# Mutating a minibinder against a bacterial four helix bundle protein

The binder covered a long, mostly helical face of its target, a bacterial four helix bundle protein. Alanine, leucine, isoleucine and tyrosine side chains made much of this surface nonpolar, with lysine, arginine and asparagine among the polar residues around them.

Target sequence: MIFPSDERYALSDQLKRSANAIIANIAESHGRYAYKDKVRVLYIARGEIVETRSHLAVAYGRDYIKQSTFTDLNRRYTMLTQSLNLYIKNLQSK

Starting binder sequence: SKQEELERVLEFARRNMRKPAAEIAEIDADDSDDEETEEEKRERRRDLPLLYPDIKSAAELYKPIFNMANQ

Structure prediction before any mutation:
Amino acid sequence: MIFPSDERYALSDQLKRSANAIIANIAESHGRYAYKDKVRVLYIARGEIVETRSHLAVAYGRDYIKQSTFTDLNRRYTMLTQSLNLYIKNLQSK
Amino acid sequence: SKQEELERVLEFARRNMRKPAAEIAEIDADDSDDEETEEEKRERRRDLPLLYPDIKSAAELYKPIFNMANQ
């Protein structure tokens, strides 16, 4: 049996962790000199975006967040992913 | 506190929003005798800002995540 308040706190912690990891991994890529090292860390950042969107979907499915909040954040993470893909492409063309 | 947690994340992001000084310095310090035109140098400098804005976007997304998670 799952207690709703405990599950909500665990999901909130997971969401904050994965969203913060996106920032940390992009920053780490900026500190790497080799383009292949930058790309590898940026793939990790993309994975954290996918994880964050997964947690958002769970939060929405459990009625912890409104549809408008979910739709807006999901769209904005799509835009970030597209921007990272362009960055990765540019690094790989060198 | 939760406020202190948010401020630490945002400060980290701000510190890392600056263009990588080493990469820019390498472009500006390129002193080769090769015939790179001023237009070619401008293109290289123009492309660098496009490569580094994503930390700002990630930080702007963290704020609503943090606020929502702590409701």

Helix 1 of the 71-residue binder lay against target N20, I23, A24 and A27, while helix 2 ran from target Y87 and N90 to target S12 and K16. Nothing was tested at the bench, so all structures and effects on binding are model predictions. Each trial was compared with the parent sequence, meaning the best design up to that point.

## Trial 1: D54->I

Binder D54, in helix 2, had no lasting contact with the target and was changed to isoleucine. Predicted binding was improved, and the mutation was carried forward.

I54 settled against target I26, S83, L84 and Y87. This largely nonpolar patch probably suited a branched hydrocarbon better than a carboxylate, which is costly to take out of water. Elsewhere, binder E23 exchanged a salt bridge with target K38 for a hydrogen bond to target H30.

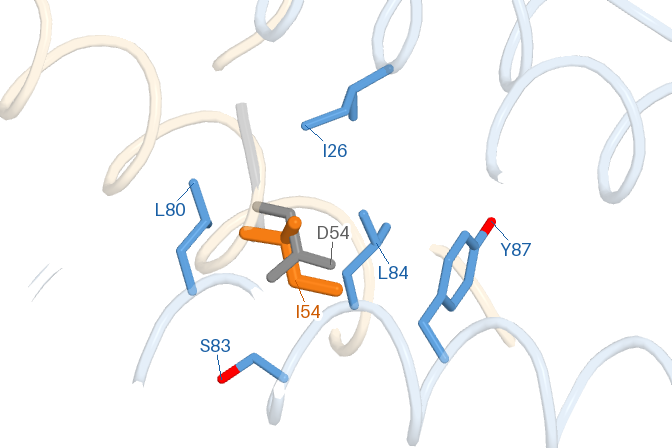
D54->I, with the old side chain in gray, the new one in orange, and target I26, L80, S83, L84 and Y87 in blue. Throughout, dashed lines are the polar contacts of just the one model drawn; the discussion ignores those that don't recur across predictions.

## Trial 2: N16->Q and P53->E

Binder N16, resting on target A27 from helix 1, became glutamine, and P53, which made no steady contact from helix 2, became glutamate. The variant was a far better predicted binder and became the parent sequence.

Q16 still met target A27 and E53 found no partner, so the mutated sites explained little. However, binder E43 gained a salt bridge to target K94, and binder R46 and D47 reached target N90. Removing a proline may have let helix 2 lie more favorably, though neither mutation was tested alone.

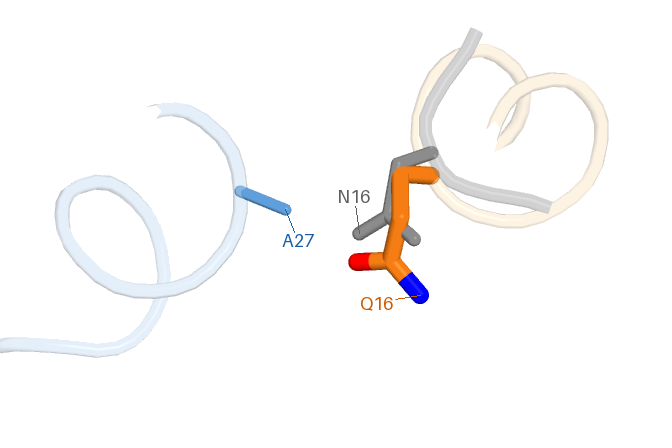
N16->Q beside target A27.

## Trial 3: E23->I and F66->L

Isoleucine replaced binder E23, the hydrogen-bond partner of target H30, and leucine replaced F66, which lay against target K16. By the model, this design was much less likely to bind, and it was dropped.

Binder I23 made no stable contact, while L66 stayed on target K16. A salt bridge from binder E5 to that lysine also disappeared. The lost polar interactions, the missing aromatic ring or both could have been responsible.

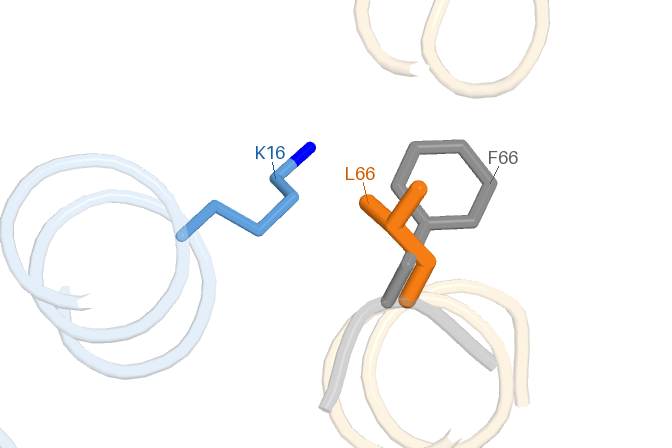
F66->L beside target K16.

## Trial 4: Y62->N and M68->F

In helix 2, Y62 spanned target K16, A19, N20 and I23, and M68 touched target I65 and L73. They became asparagine and phenylalanine, respectively. The result was far inferior by the score, so the parent sequence stood.

N62 touched target A19 and hydrogen-bonded to N20, while F68 reached target R8, L15, A59, Y64 and I65. The binder shifted, and helix 1 lost contacts. Removing one broad ring and adding another elsewhere plausibly upset the fit.

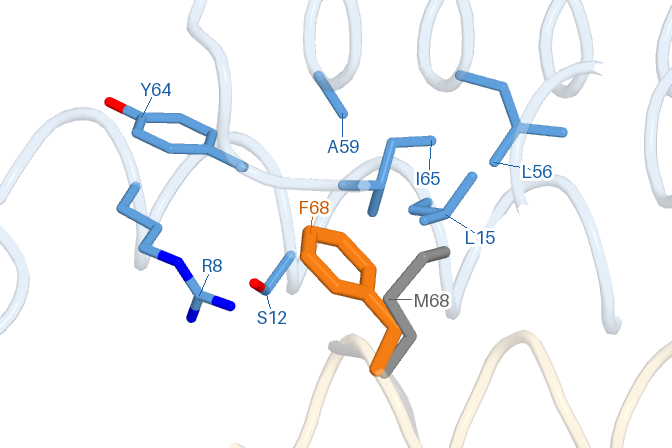
M68->F among target R8, L15, A59, Y64 and I65.

## Trial 5: R46->Y and D47->N

Binder R46, which touched target N90 near the like charge of target K94, became tyrosine. Binder D47, which contacted target Y87, hydrogen-bonded to N90 and paired with K94, became asparagine. Together the mutations were predicted to impair binding severely and were not kept.

Y46 had no persistent contact. N47 retained target Y87 and the hydrogen bond, but a neutral amide could not form the salt bridge. The lost packing and charge pairing may have outweighed any relief from repulsion.

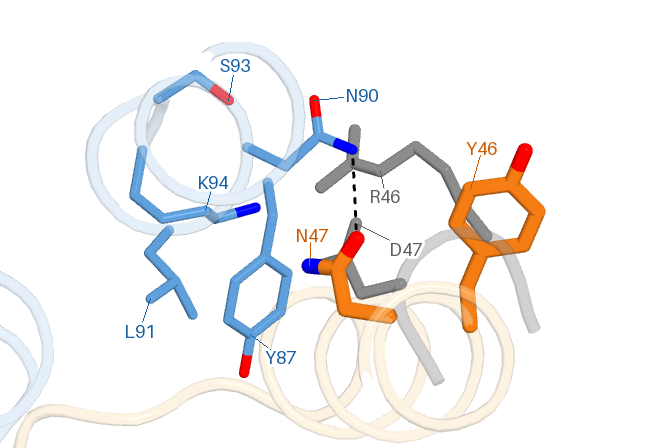
R46->Y and D47->N with target Y87, N90 and K94.

## Trial 6: K2->L and P64->D

Binder K2, in helix 1 near the positive charge of target K16, became leucine, and P64, in helix 2 against target L73, became aspartate. This design was superior by the score, and both mutations entered the parent sequence.

D64 formed a salt bridge with target R76, L2 made no steady contact, and binder M68 left target L73. The new charge pair, reduced repulsion and removal of a helical proline were all plausible contributors that this trial could not separate.

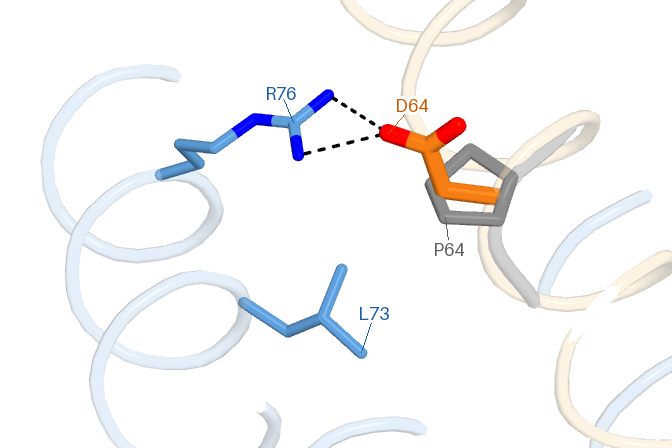
P64->D near target L73 and R76.

## Trial 7: A58->Q

Binder A58, in helix 2, only grazed target I22, I23, I26 and L80. When it was changed to glutamine, predicted binding was greatly reduced, and alanine was retained.

Q58 pressed against target I22, I23 and L80 and hydrogen-bonded to target Y77 and the A19 backbone. Meanwhile, binder I54, Y62 and I65 lost target I26, K16 and L56, respectively. A larger, polar side chain in this tight space probably cost more in burial and disturbed packing than its bonds repaid.

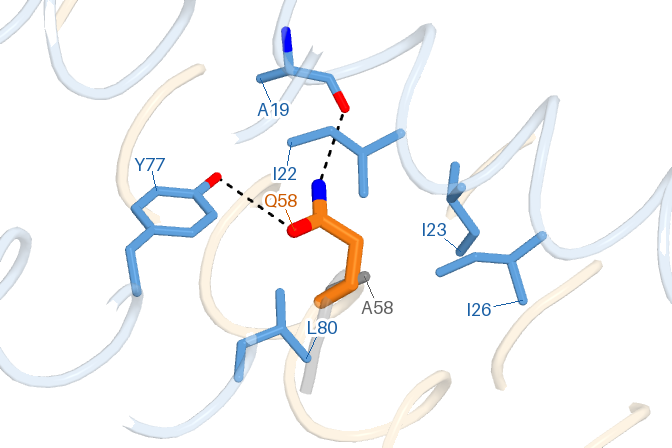
A58->Q among target A19, I22, I23, I26, Y77 and L80.

## Trial 8: D47->P and D64->S

Proline replaced binder D47, which engaged target Y87 and N90, and serine replaced D64, the partner of target R76. The variant was a much poorer predicted binder and was set aside.

P47 kept only target Y87, and S64 offered target R76 a hydrogen bond in place of a salt bridge. Helix 1 contacts also fell away. Proline may have distorted helix 2, and weaker polar interactions at either site could have contributed.

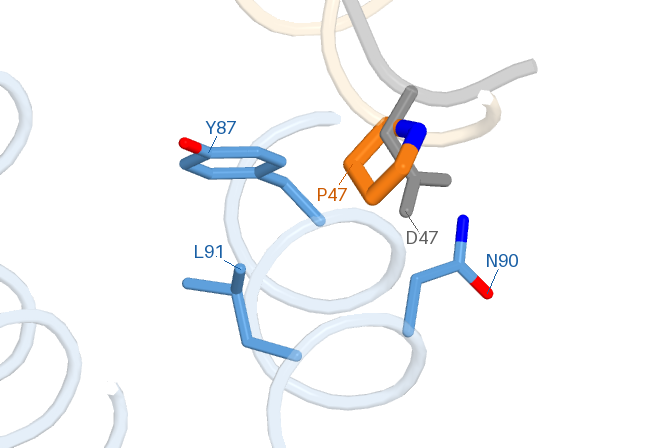
D47->P beside target Y87, N90 and L91.

## Trial 9: E23->V and L61->F

Binder E23, bonded to target H30, became valine, and L61, seated on target R76, Y77 and L80, became phenylalanine. The model rated this pair far less likely to bind, leaving the parent sequence in place.

F61 met the same residues as leucine, while V23 lost target H30. The missing hydrogen bond echoed trial 3, although the bulkier ring might also have fitted poorly.

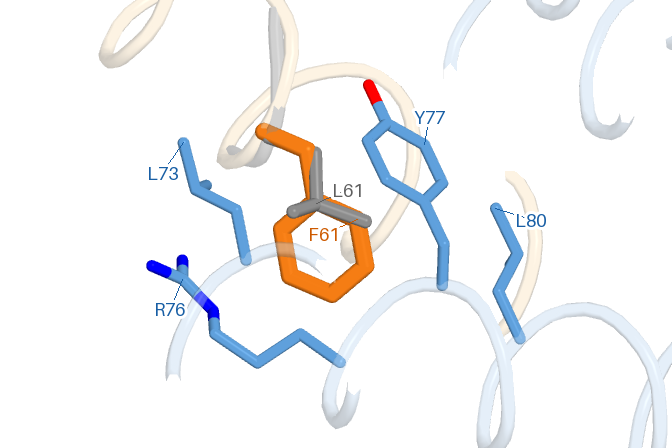
L61->F against target L73, R76, Y77 and L80.

## Trial 10: N70->D

Near the binder's C-terminus, N70 lay against target K16 and hydrogen-bonded to it. Its mutation to aspartate was predicted to impair binding greatly and was rejected.

Despite its opposite charge, D70 only brushed the lysine and formed no salt bridge. Binder M68 also lost target L56. The lost hydrogen bond was a likely cause, and negative charge is generally unfavorable at the C-terminal end of a helix.

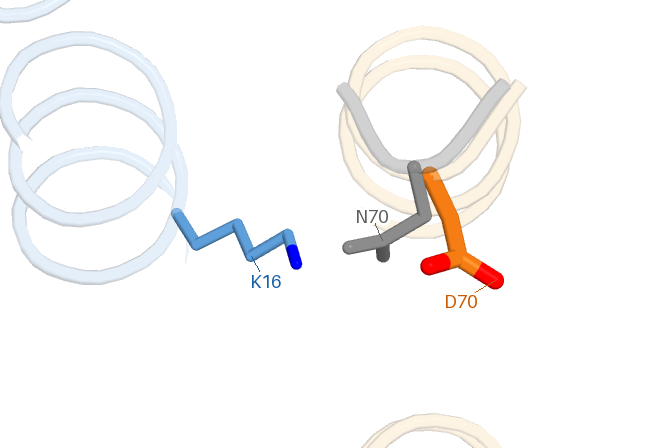
N70->D near target K16.

## Trial 11: I65->L and M68->A

Binder I65, nestled among target L15, A19, L56 and Y77, became leucine. Binder M68, touching target L56, I65 and T69, became alanine. Predicted binding was reduced, and neither change was kept.

L65 traded target L56 for K16, and A68 scarcely reached target I65 and T69. Both positions thus let go of target L56, suggesting that this nonpolar patch was less well filled.

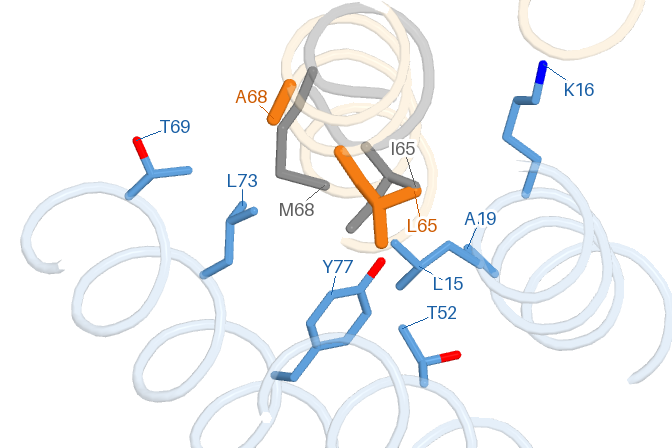
I65->L and M68->A with target L15, K16, A19, T69 and Y77.

## Trial 12: F66->M

Binder F66, lying along target K16, was changed to methionine. By the score the variant was far inferior, so phenylalanine stayed.

M66 still touched the lysine, but distant binder residues V9, Q16 and R46 lost target N20, A27 and N90, respectively. The local contact did not explain this, though a rigid ring may have steadied the binder better than a flexible chain.

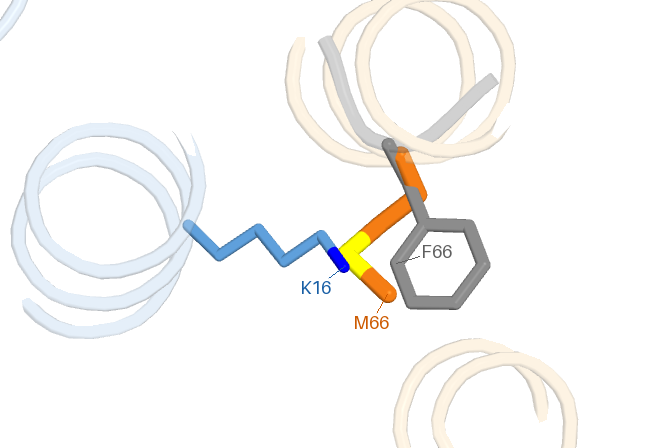
F66->M beside target K16.

## Trial 13: L50->I and A59->L

In helix 2, L50 rested on target L86 and Y87, and A59 lightly touched target I23. Changing them to isoleucine and leucine, respectively, gave a far poorer predicted binder, which was discarded.

I50 kept only target Y87, and the larger L59 gained nothing. Binder R46 and D47 no longer packed against target N90. Branching nearer the backbone at position 50, or extra bulk at 59, may have altered how the helix sat.

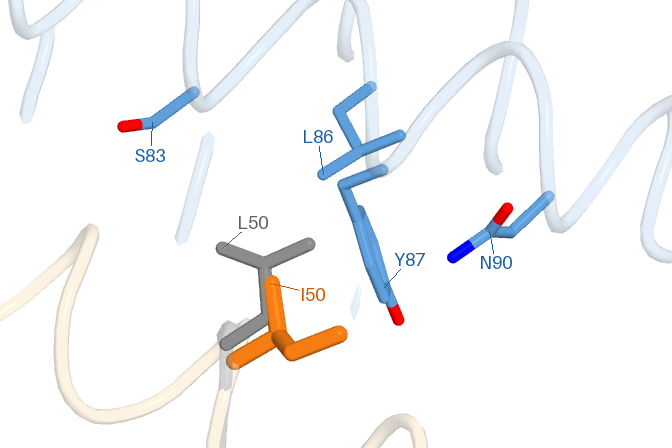
L50->I near target S83, L86, Y87 and N90.

## Trial 14: L51->Y and A58->H

Tyrosine replaced binder L51, which touched target H30 and Y87, and histidine replaced A58, which skimmed target I22, I23, I26 and L80. Predicted binding was sharply reduced, and the parent sequence was retained.

Y51 added target I26, while H58 met target A19, I22, I23 and L80 and bonded to the A19 backbone. Packing on target N20 and N90 was lost at binder V9, R46 and D47. Crowding at position 58 would agree with trial 7, but the tyrosine's share was unknown.

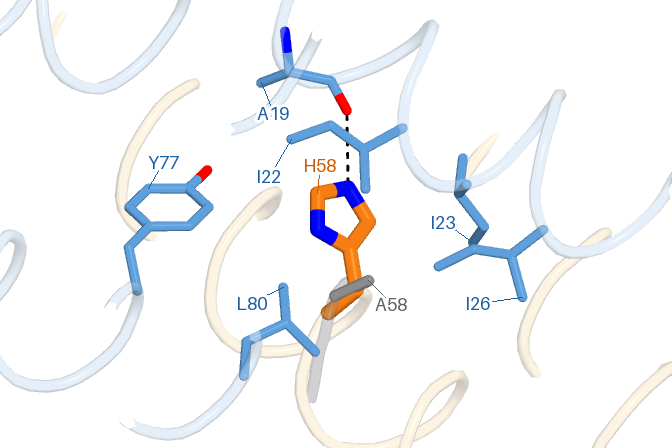
A58->H among target A19, I22, I23, I26, Y77 and L80.

## Trial 15: E23->Q and M68->I

Binder E23, the partner of target H30, became glutamine, and M68, against target L56, I65 and T69, became isoleucine. The design was much less likely to bind, by the model, and went no further.

Although similar to glutamate in shape, Q23 did not hold target H30, and I68 reached only target T69. The charge at position 23, methionine's reach at 68, or both may have mattered.

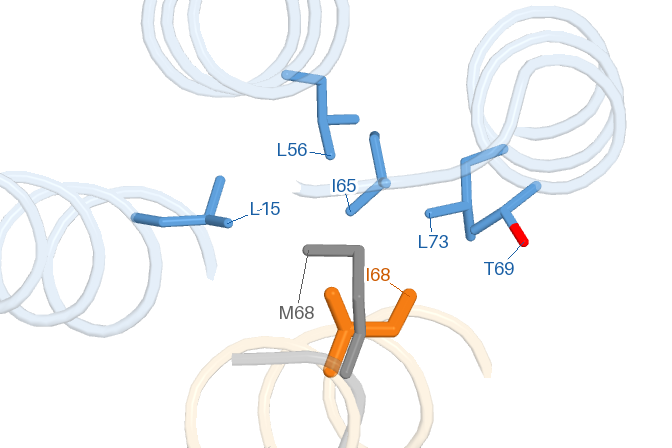
M68->I with target L15, L56, I65, T69 and L73.

## Trial 16: F12->L and F66->Y

Binder F12, covering target I23 and A27 from helix 1, became leucine, and F66, on target K16, became tyrosine. The pair was predicted to impair binding strongly and was not adopted.

L12 kept only target A27, and Y66 remained on the lysine. Binder V9, Q16 and E23 lost their interactions with target N20, A27 and H30. The smaller leucine may have loosened helix 1, but F66->M alone had caused similar losses, so either site could have been responsible.

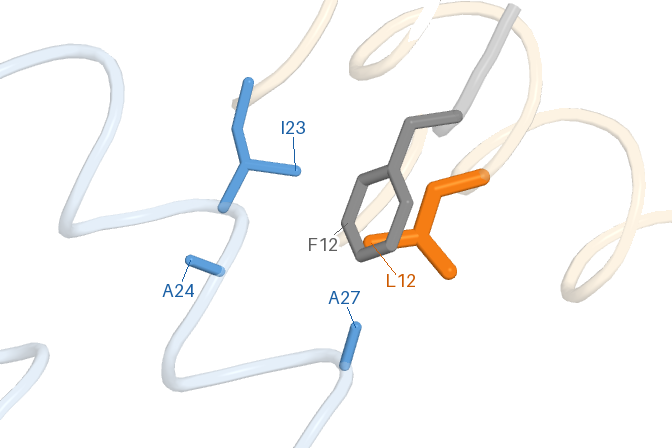
F12->L beside target I23, A24 and A27.

## The design with K2->L, N16->Q, P53->E, D54->I and P64->D

The best design came from trial 6 and included the mutations of trials 1 and 2. It was a far better predicted binder than the starting sequence, and its interface was modelled with confidence.

Final binder sequence: SLQEELERVLEFARRQMRKPAAEIAEIDADDSDDEETEEEKRERRRDLPLLYEIIKSAAELYKDIFNMANQ

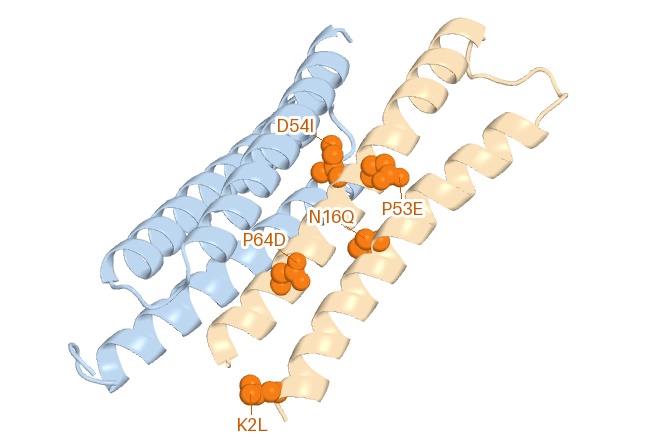
The whole final complex, with the target in pale blue, the binder in pale orange and the side chains that differ from the start as orange spheres.

## What the predictions favored

The predictions favored a nonpolar stripe along binder helix 2, formed by L50, L51, I54, I55, L61, Y62, I65 and M68 and supported by V9, F12 and Q16 in helix 1. Single mutations gave the clearest preferences: isoleucine at binder position 54 against target I26, L84 and Y87, a small alanine at 58, and phenylalanine at 66 and neutral asparagine at 70 beside target K16.

Paired mutations suggested, less certainly, acidic side chains at binder positions 23, 47 and 64, facing target H30, N90 and R76, along with a broad ring at 62 and a long, flexible methionine at 68. They also pointed away from prolines in helix 2 and from positive charge near target K16. Above all, the predictions disfavored bulky polar residues at binder position 58 and other changes that gained local contacts at the expense of packing along the rest of the interface.